Biochemist: The target is the ribonuclease P protein component from Candidatus Cloacimonadota: MIRWITSHREYVEFSKCRRSVKSKHFKALLLPDAQAPAVGITISKKVANAVGRNLLKRRMKAWLRASAAFLPNQLKMNIIARTGAADLNWQQLSDELEGLVKCIKQQEL

The starting nanobody, numbered sequentially, is: QVQLVESGGGLVQPGRSLRLSCAASGYTVSRHLSAWYRQAPGKQRELVASILKSGDTGYADSVKGRFTISRDNGKNTVYLQMNSLKPEDTAVYYCNVGGGEYWGQGTQVTVSS

Here is the predicted structure of the unmutated complex.
Amino acid sequence: MIRWITSHREYVEFSKCRRSVKSKHFKALLLPDAQAPAVGITISKKVANAVGRNLLKRRMKAWLRASAAFLPNQLKMNIIARTGAADLNWQQLSDELEGLVKCIKQQEL
Amino acid sequence: QVQLVESGGGLVQPGRSLRLSCAASGYTVSRHLSAWYRQAPGKQRELVASILKSGDTGYADSVKGRFTISRDNGKNTVYLQMNSLKPEDTAVYYCNVGGGEYWGQGTQVTVSS
Repeated sequence: MIRWITSHREYVEFSKCRRSVKSKHFKALLLPDAQAPAVGITISKKVANAVGRNLLKRRMKAWLRASAAFLPNQLKMNIIARTGAADLNWQQLSDELEGLVKCIKQQEL
Repeated sequence: QVQLVESGGGLVQPGRSLRLSCAASGYTVSRHLSAWYRQAPGKQRELVASILKSGDTGYADSVKGRFTISRDNGKNTVYLQMNSLKPEDTAVYYCNVGGGEYWGQGTQVTVSS
């Protein structure tokens, strides 16, 4: 359902990206793509320690996987965690991701 | 603590319908994304349908037009109406909340002549 972005080379494509959508704790970089939702997740060491980063990534993947039908399918995205993201509880994380994804979907027009 | 109880599975003939229920406690279904997954023997668990906090619904391509996810906020329950059932719909169906953290025990659906 979701194509997870895993290769370093594909992540590097976002380094020149000018199209983004922001929320309080996330920035989504957007590039054209085709066919199926494609998502990368970037969480730097400045956001949390290893345990915190793994938990945040697991929760983000679970939410995105369950919401795959709502993800854009003509864009690929790299969702970058910002300061404070790892401190969100599940409800706060879910609310912010839903708002982010809906904003992104509106831009796909 | 979150508890999820699926019900409504069974053995049915192809072309028939079933309605699955997921009753939640310790978790408010109207405030979060809820989803139905299924797992056939020897296969990976797959997403079937989801409903966002907003009420928007989404479906896997294999069930579009046949299945409908809904919720009753007063009963704190999520439903999956499954119409025009096919043998390939045979699986254990799970409801999931909390970003994959909370799962029900599952309900078996078997579609067979």

Structural biologist: The structures here are computed, so every effect on binding is a prediction rather than a measurement.

Biochemist: What happens with Leu52→Ile and Gly58→Tyr in the nanobody's CDR2?

Structural biologist: Leu52 rests against the target's Phe70 and Glu98, while Gly58 grazes its Ala69 and Phe70. Predicted affinity is far lower. No reliable pose emerges, so contacts cannot explain the loss.

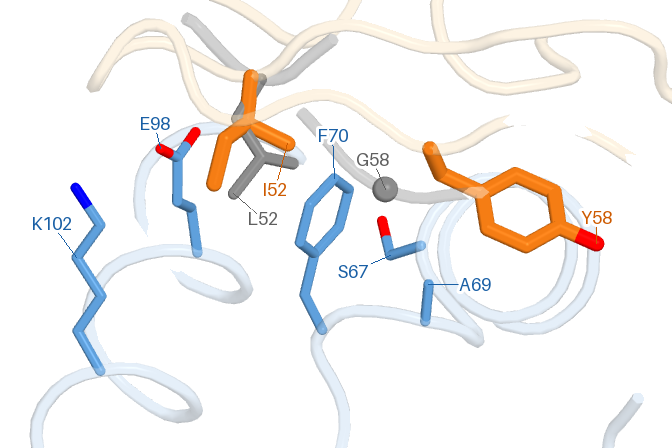
Leu52→Ile and Gly58→Tyr, with old side chains gray, new ones orange, and target residues including Phe70 and Glu98 blue. These views use one predicted model apiece and draw its polar contacts as dashes; the discussion ignores those that don't recur across predictions.

Biochemist: And Leu33→Met with Gly58→Glu?

Structural biologist: Leu33, in CDR1, nestles against target Trp63, Ala66 and Ser67, while Gly58 skims Ala69 and Phe70. This variant scores far below the parent, and its placement is too uncertain to interpret.

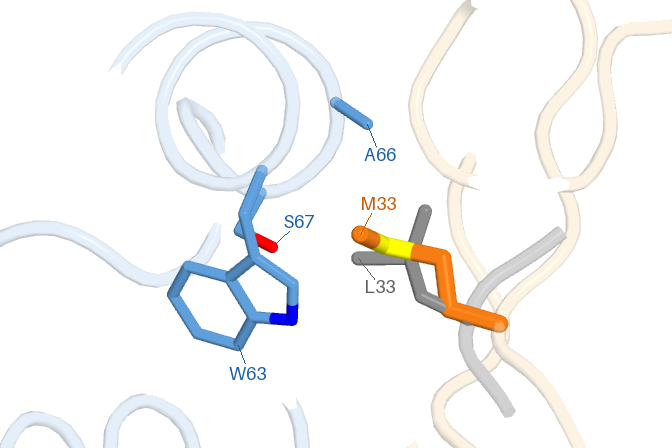
Leu33→Met beside target Trp63, Ala66 and Ser67.

Biochemist: Suppose Leu52→Ile comes with Gly98→Ser?

Structural biologist: Leu52 meets target Phe70 and Glu98, and Gly98, in CDR3, just reaches target Trp90. The pair is expected to reduce affinity sharply. Ile52 keeps both partners and Ser98 leans on Trp90, so the contacts offer no clear reason.

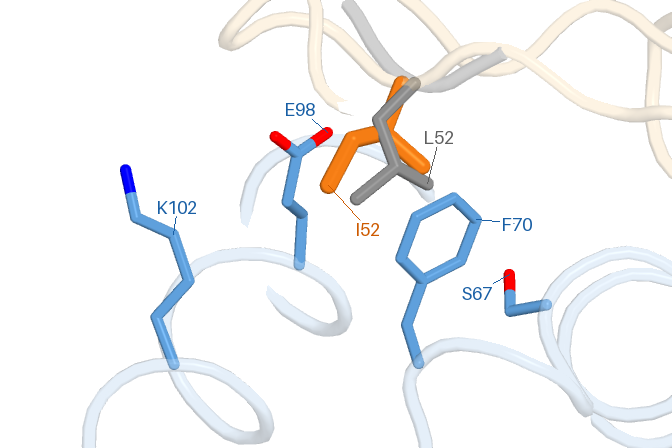
Leu52→Ile near target Phe70, Glu98 and Lys102.

Biochemist: What about Ser54→Tyr alone?

Structural biologist: This CDR2 serine hydrogen-bonds to target Lys102 and, through its backbone, to Glu98. The variant is predicted to bind much more weakly. Tyrosine loses both bonds and only brushes Glu98, perhaps because its ring is too bulky here.

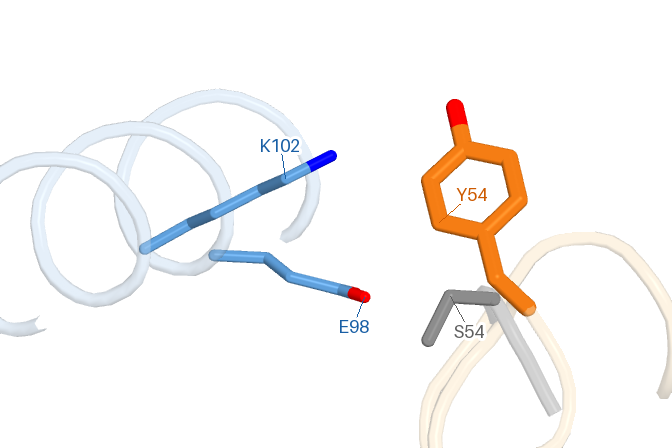
Ser54→Tyr with target Glu98 and Lys102.

Biochemist: And Ser54→Thr with Gly58→Pro?

Structural biologist: Ser54 has those same bonds, and Gly58 lies at the edge of target Ala69 and Phe70. The combination is predicted to be strongly deleterious. There is no dependable pose, though both replacements could restrict the backbone.

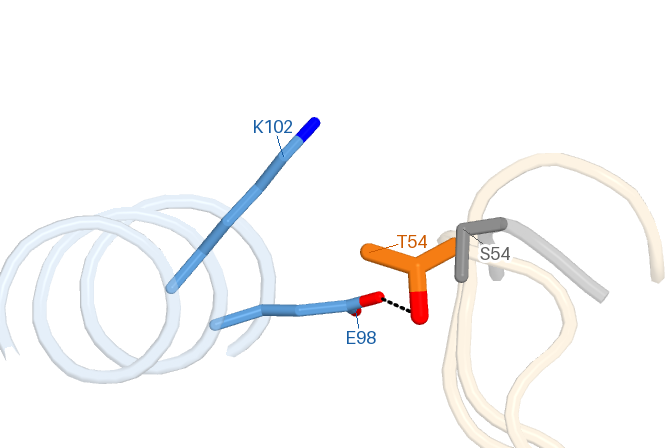
Ser54→Thr with target Glu98 and Lys102.

Biochemist: How do Ser30→Gly and Glu101→Arg fare?

Structural biologist: Ser30, in CDR1, has no lasting target contact, while Glu101, in CDR3, forms a salt bridge with target Arg59. The variant is predicted to bind more tightly and becomes the parent.

Gly30 stays uninvolved, but Arg101 and the binder's His32 now lie against target Trp90. Leu47, in the framework, shifts from target Ala66 to Ala68, and Leu52 reaches target Lys102. Arginine's flat, positive tip suits aromatic rings, which may help, but neither mutation is tested alone.

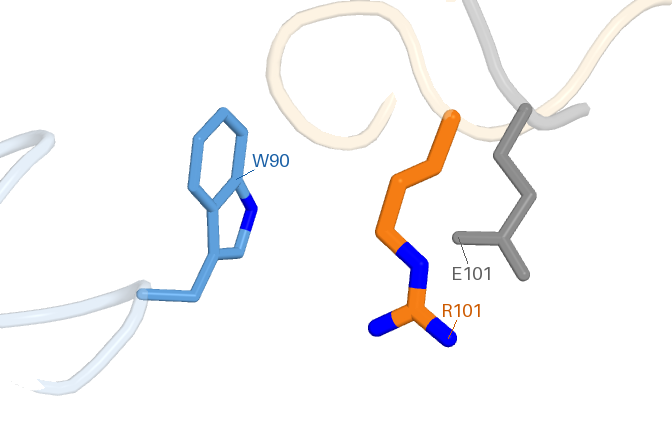
Glu101→Arg near target Trp90, with the old binder overlaid on the new pose.

Biochemist: What do Leu33→Thr and Ser54→Phe do?

Structural biologist: Leu33 covers target Trp63, Ala66 and Ser67, and Ser54 now bonds to target Glu98 through both backbone and side chain. Predicted affinity is much lower, with no trustworthy pose. Losing nonpolar surface and the serine hydroxyl could both matter.

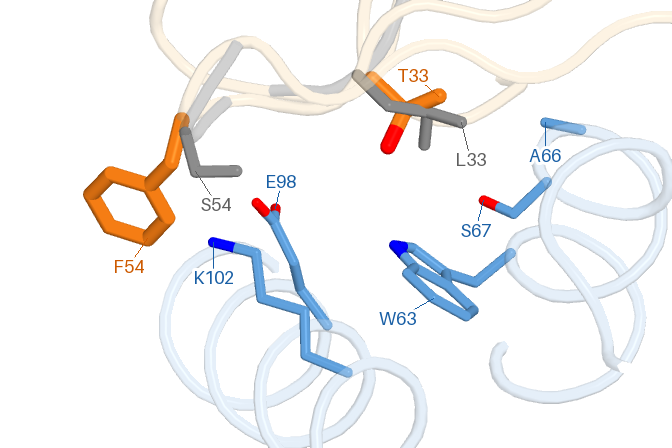
Leu33→Thr and Ser54→Phe with target Trp63, Ala66, Glu98 and Lys102.

Biochemist: And Lys53→Tyr?

Structural biologist: Lys53, in CDR2, makes a salt bridge with target Asp95 and a backbone hydrogen bond to Glu98. The mutation is expected to reduce affinity greatly. The backbone bond survives, but the salt bridge goes, as does the bond from the binder's Arg31 to target Gln91. Positive charge probably suits this acidic patch.

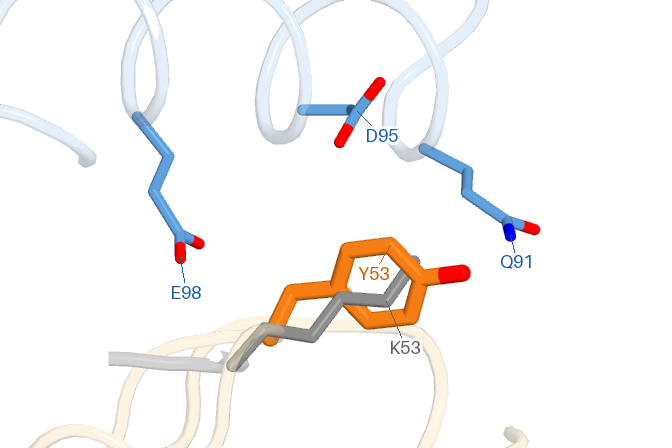
Lys53→Tyr among target Gln91, Asp95 and Glu98.

Biochemist: What of Ser50→Asn with Gly58→Gln?

Structural biologist: Ser50, in CDR2, hydrogen-bonds to the backbone of target Ala66, and Gly58 lightly touches Ala69 and Phe70. The variant scores far below the parent. Larger side chains may crowd this spot, but without a credible pose that is a guess.

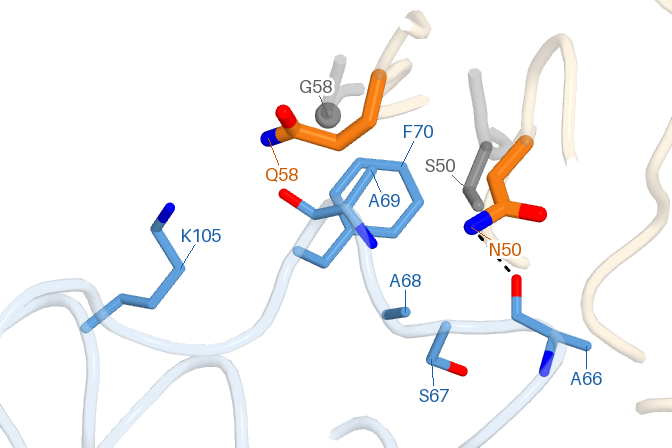
Ser50→Asn and Gly58→Gln near target Ala66, Ala69 and Phe70.

Biochemist: How about His32→Gly and Gly58→Leu?

Structural biologist: His32, in CDR1, sits against target Trp90 and hydrogen-bonds to it and Gln91, whereas Gly58 hardly reaches Ala69 and Phe70. Together they are predicted to be highly deleterious. Leu58 gains contact with target Ser67, Ala69 and Phe70, but Gly32 holds nothing steadily, and contacts from Leu47 to target Ala68 and Leu52 to target Lys102 vanish. Either mutation could be responsible.

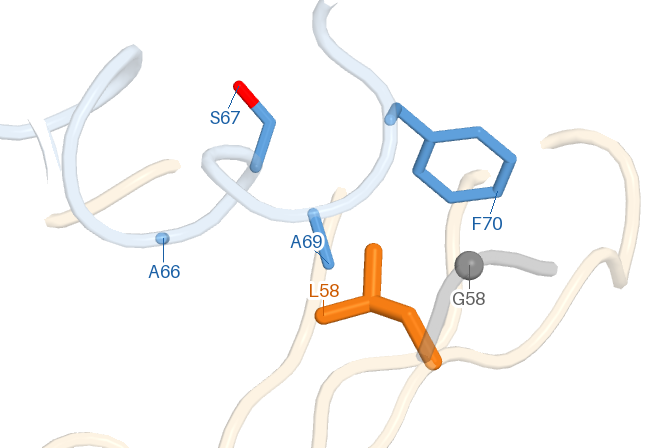
Gly58→Leu beside target Ser67, Ala69 and Phe70.

Biochemist: And Lys53→Asn with Asn96→Tyr?

Structural biologist: Lys53 pairs with target Asp95 and bonds to Glu98, while Asn96, in CDR3, grazes target Ala66. Predicted affinity is lower. Tyr96 settles against Ala66, but Asn53 swaps the salt bridge for a hydrogen bond, and some contacts with target Trp90 disappear. Lost charge may again contribute.

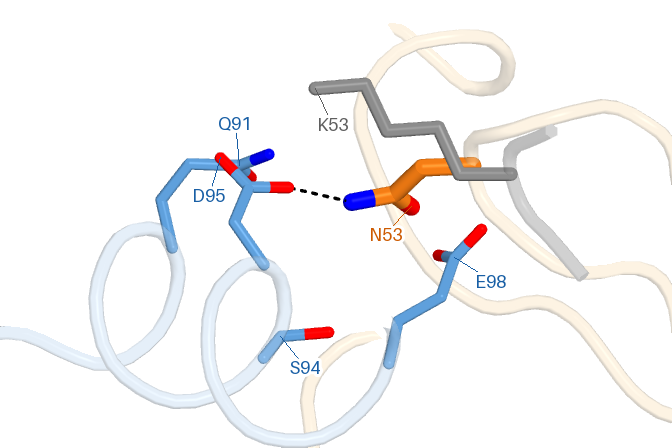
Lys53→Asn near target Asp95 and Glu98.

Biochemist: What if His32→Gly accompanies Gly98→Pro?

Structural biologist: His32 bonds to target Trp90 and Gln91, and Gly98's backbone also bonds to Trp90. This pair is expected to enhance affinity and is carried forward. Gly32 has no stable partner, but Pro98 fits against target Ala62, Trp63, Ala66 and Trp90. A rigid, nonpolar ring on that hydrophobic patch plausibly outweighs the lost bonds, although its effect is not isolated.

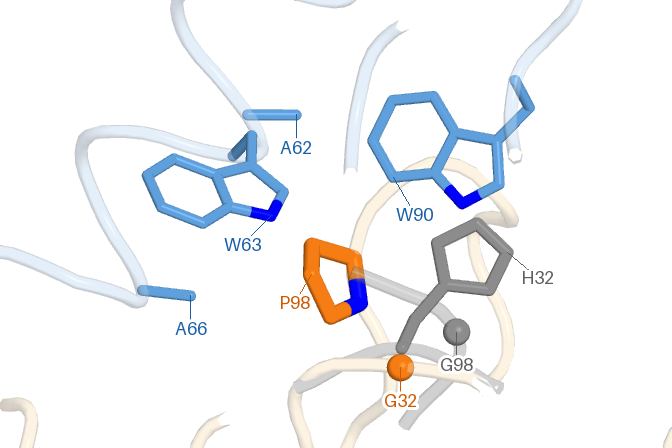
Gly98→Pro and His32→Gly near target Ala62, Trp63, Ala66 and Trp90, with the old binder overlaid on the new pose.

Biochemist: What does Leu33→Gln do?

Structural biologist: Leu33 still lies on target Trp63, Ala66 and Ser67. The variant is predicted to bind far more weakly. Gln33 keeps Ala66 and hydrogen-bonds to Ser67, but both it and the binder's Pro98 lose Trp63. A polar amide seems a poor match for that aromatic surface.

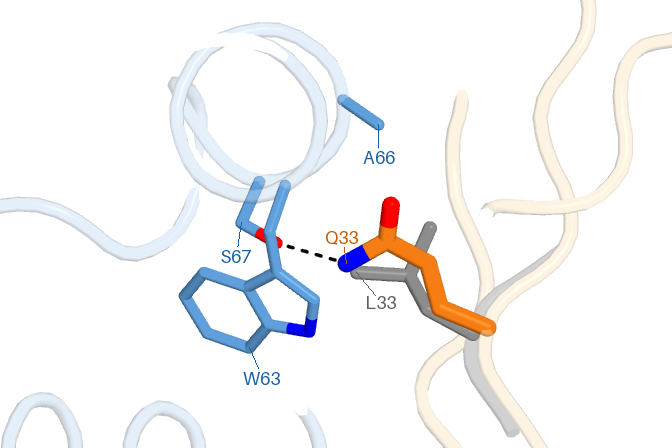
Leu33→Gln with target Trp63, Ala66 and Ser67.

Biochemist: And Leu52→Thr?

Structural biologist: In this parent, Leu52 spans target Trp63, Phe70, Glu98 and Lys102. Threonine scores far below it. Thr52 keeps Phe70 and adds a hydrogen bond to Glu98, yet loses Trp63 and Lys102, and the binder's Pro98 also leaves Trp63. Leucine's longer nonpolar reach probably matters.

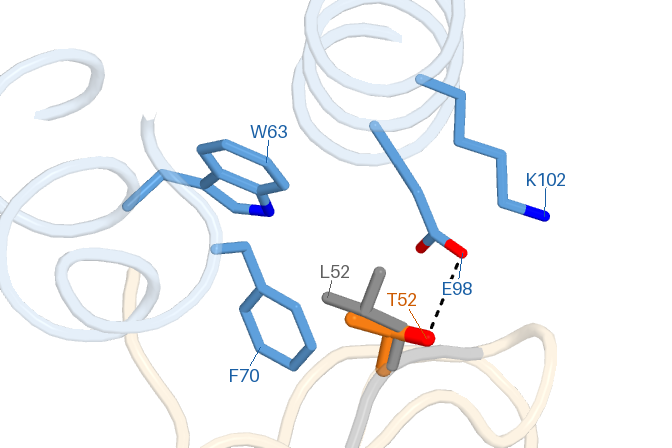
Leu52→Thr among target Trp63, Phe70, Glu98 and Lys102.

Biochemist: How do Arg31→Leu and Asp56→Gly compare with the parent?

Structural biologist: Arg31, in CDR1, bonds through its backbone to target Gln91, and Asp56, in CDR2, forms a salt bridge with target Lys102. The pair is predicted to be deleterious. Leu31 merely brushes Gln91 and Gly56 skims target Phe70, which the binder's Ser50 now contacts. Either lost polar link could explain the drop.

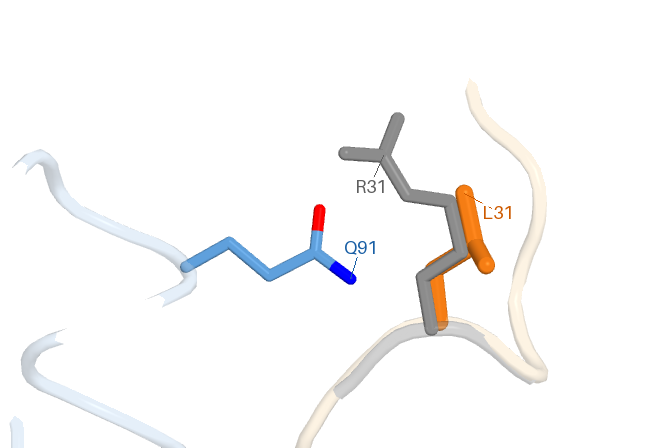
Arg31→Leu beside target Gln91.

Biochemist: What about Leu33→Thr with Ala35→Leu?

Structural biologist: Leu33 contacts target Trp63, Ala66 and Ser67, while Ala35, also in CDR1, scarcely meets Ala66. Predicted affinity is far lower. Leu35 presses on Ala66, but Thr33 only grazes target Trp63 and Glu98, suggesting poorer cover of the hydrophobic patch.

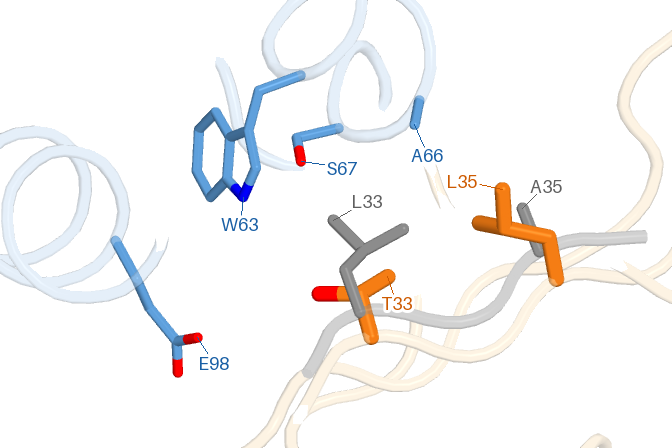
Leu33→Thr and Ala35→Leu near target Trp63, Ala66 and Glu98.

Biochemist: And Leu33→Pro?

Structural biologist: Again the leucine starts against target Trp63, Ala66 and Ser67. Proline is predicted to be beneficial and is kept. It retains Trp63 and Ala66, the binder's Ala35 closes onto Ala66, and framework Tyr37 meets target Arg65 and hydrogen-bonds to its backbone. The compact ring may preserve nonpolar contact while letting its neighbors approach.

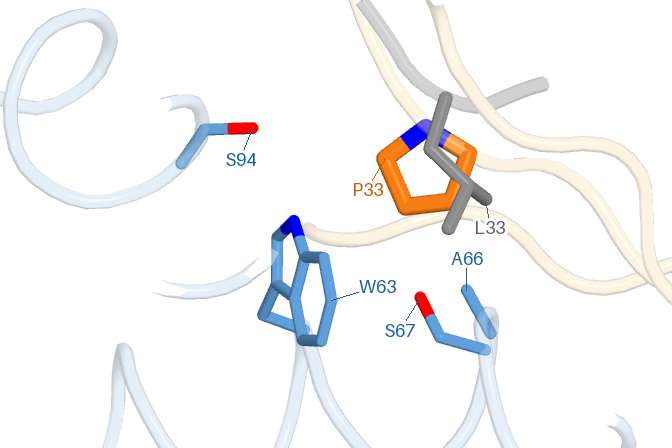
Leu33→Pro with target Trp63, Ala66, Ser67 and Ser94.

Biochemist: Which design comes out best overall?

Structural biologist: The one carrying Ser30→Gly, His32→Gly, Leu33→Pro, Gly98→Pro and Glu101→Arg scores far above the start, with a confidently predicted interface: QVQLVESGGGLVQPGRSLRLSCAASGYTVGRGPSAWYRQAPGKQRELVASILKSGDTGYADSVKGRFTISRDNGKNTVYLQMNSLKPEDTAVYYCNVPGGRYWGQGTQVTVSS

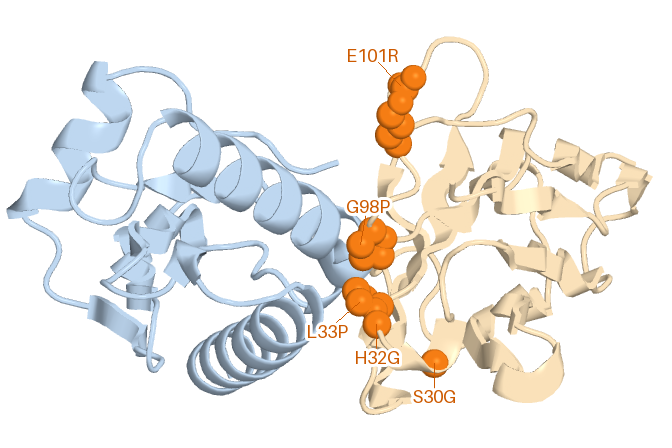
The final complex, with the target pale blue, the binder pale orange and side chains that differ from the start as orange spheres.

Biochemist: So what does this target want from a binder?

Structural biologist: The predictions favor compact, nonpolar rings at binder positions 33 and 98, with both prolines against target Trp63 and Ala66 and Pro98 also reaching Trp90. In CDR2 they favor leucine at 52 against target Phe70, and complementary charges: Lys53 for target Asp95, and Asp56 for target Lys102. Small hydrogen-bonding serines suit position 50, facing the target backbone around Ala66, and position 54, facing its Glu98 and Lys102. The binder's Arg31 and Tyr37 add bonds to target Gln91 and Arg65.

They disfavor polar residues at 33, threonine or isoleucine at 52, losing the charge at 53, and aromatic rings at 54. Gly58 also looks safest left alone, although its replacements, like Ile52, always come with a second mutation.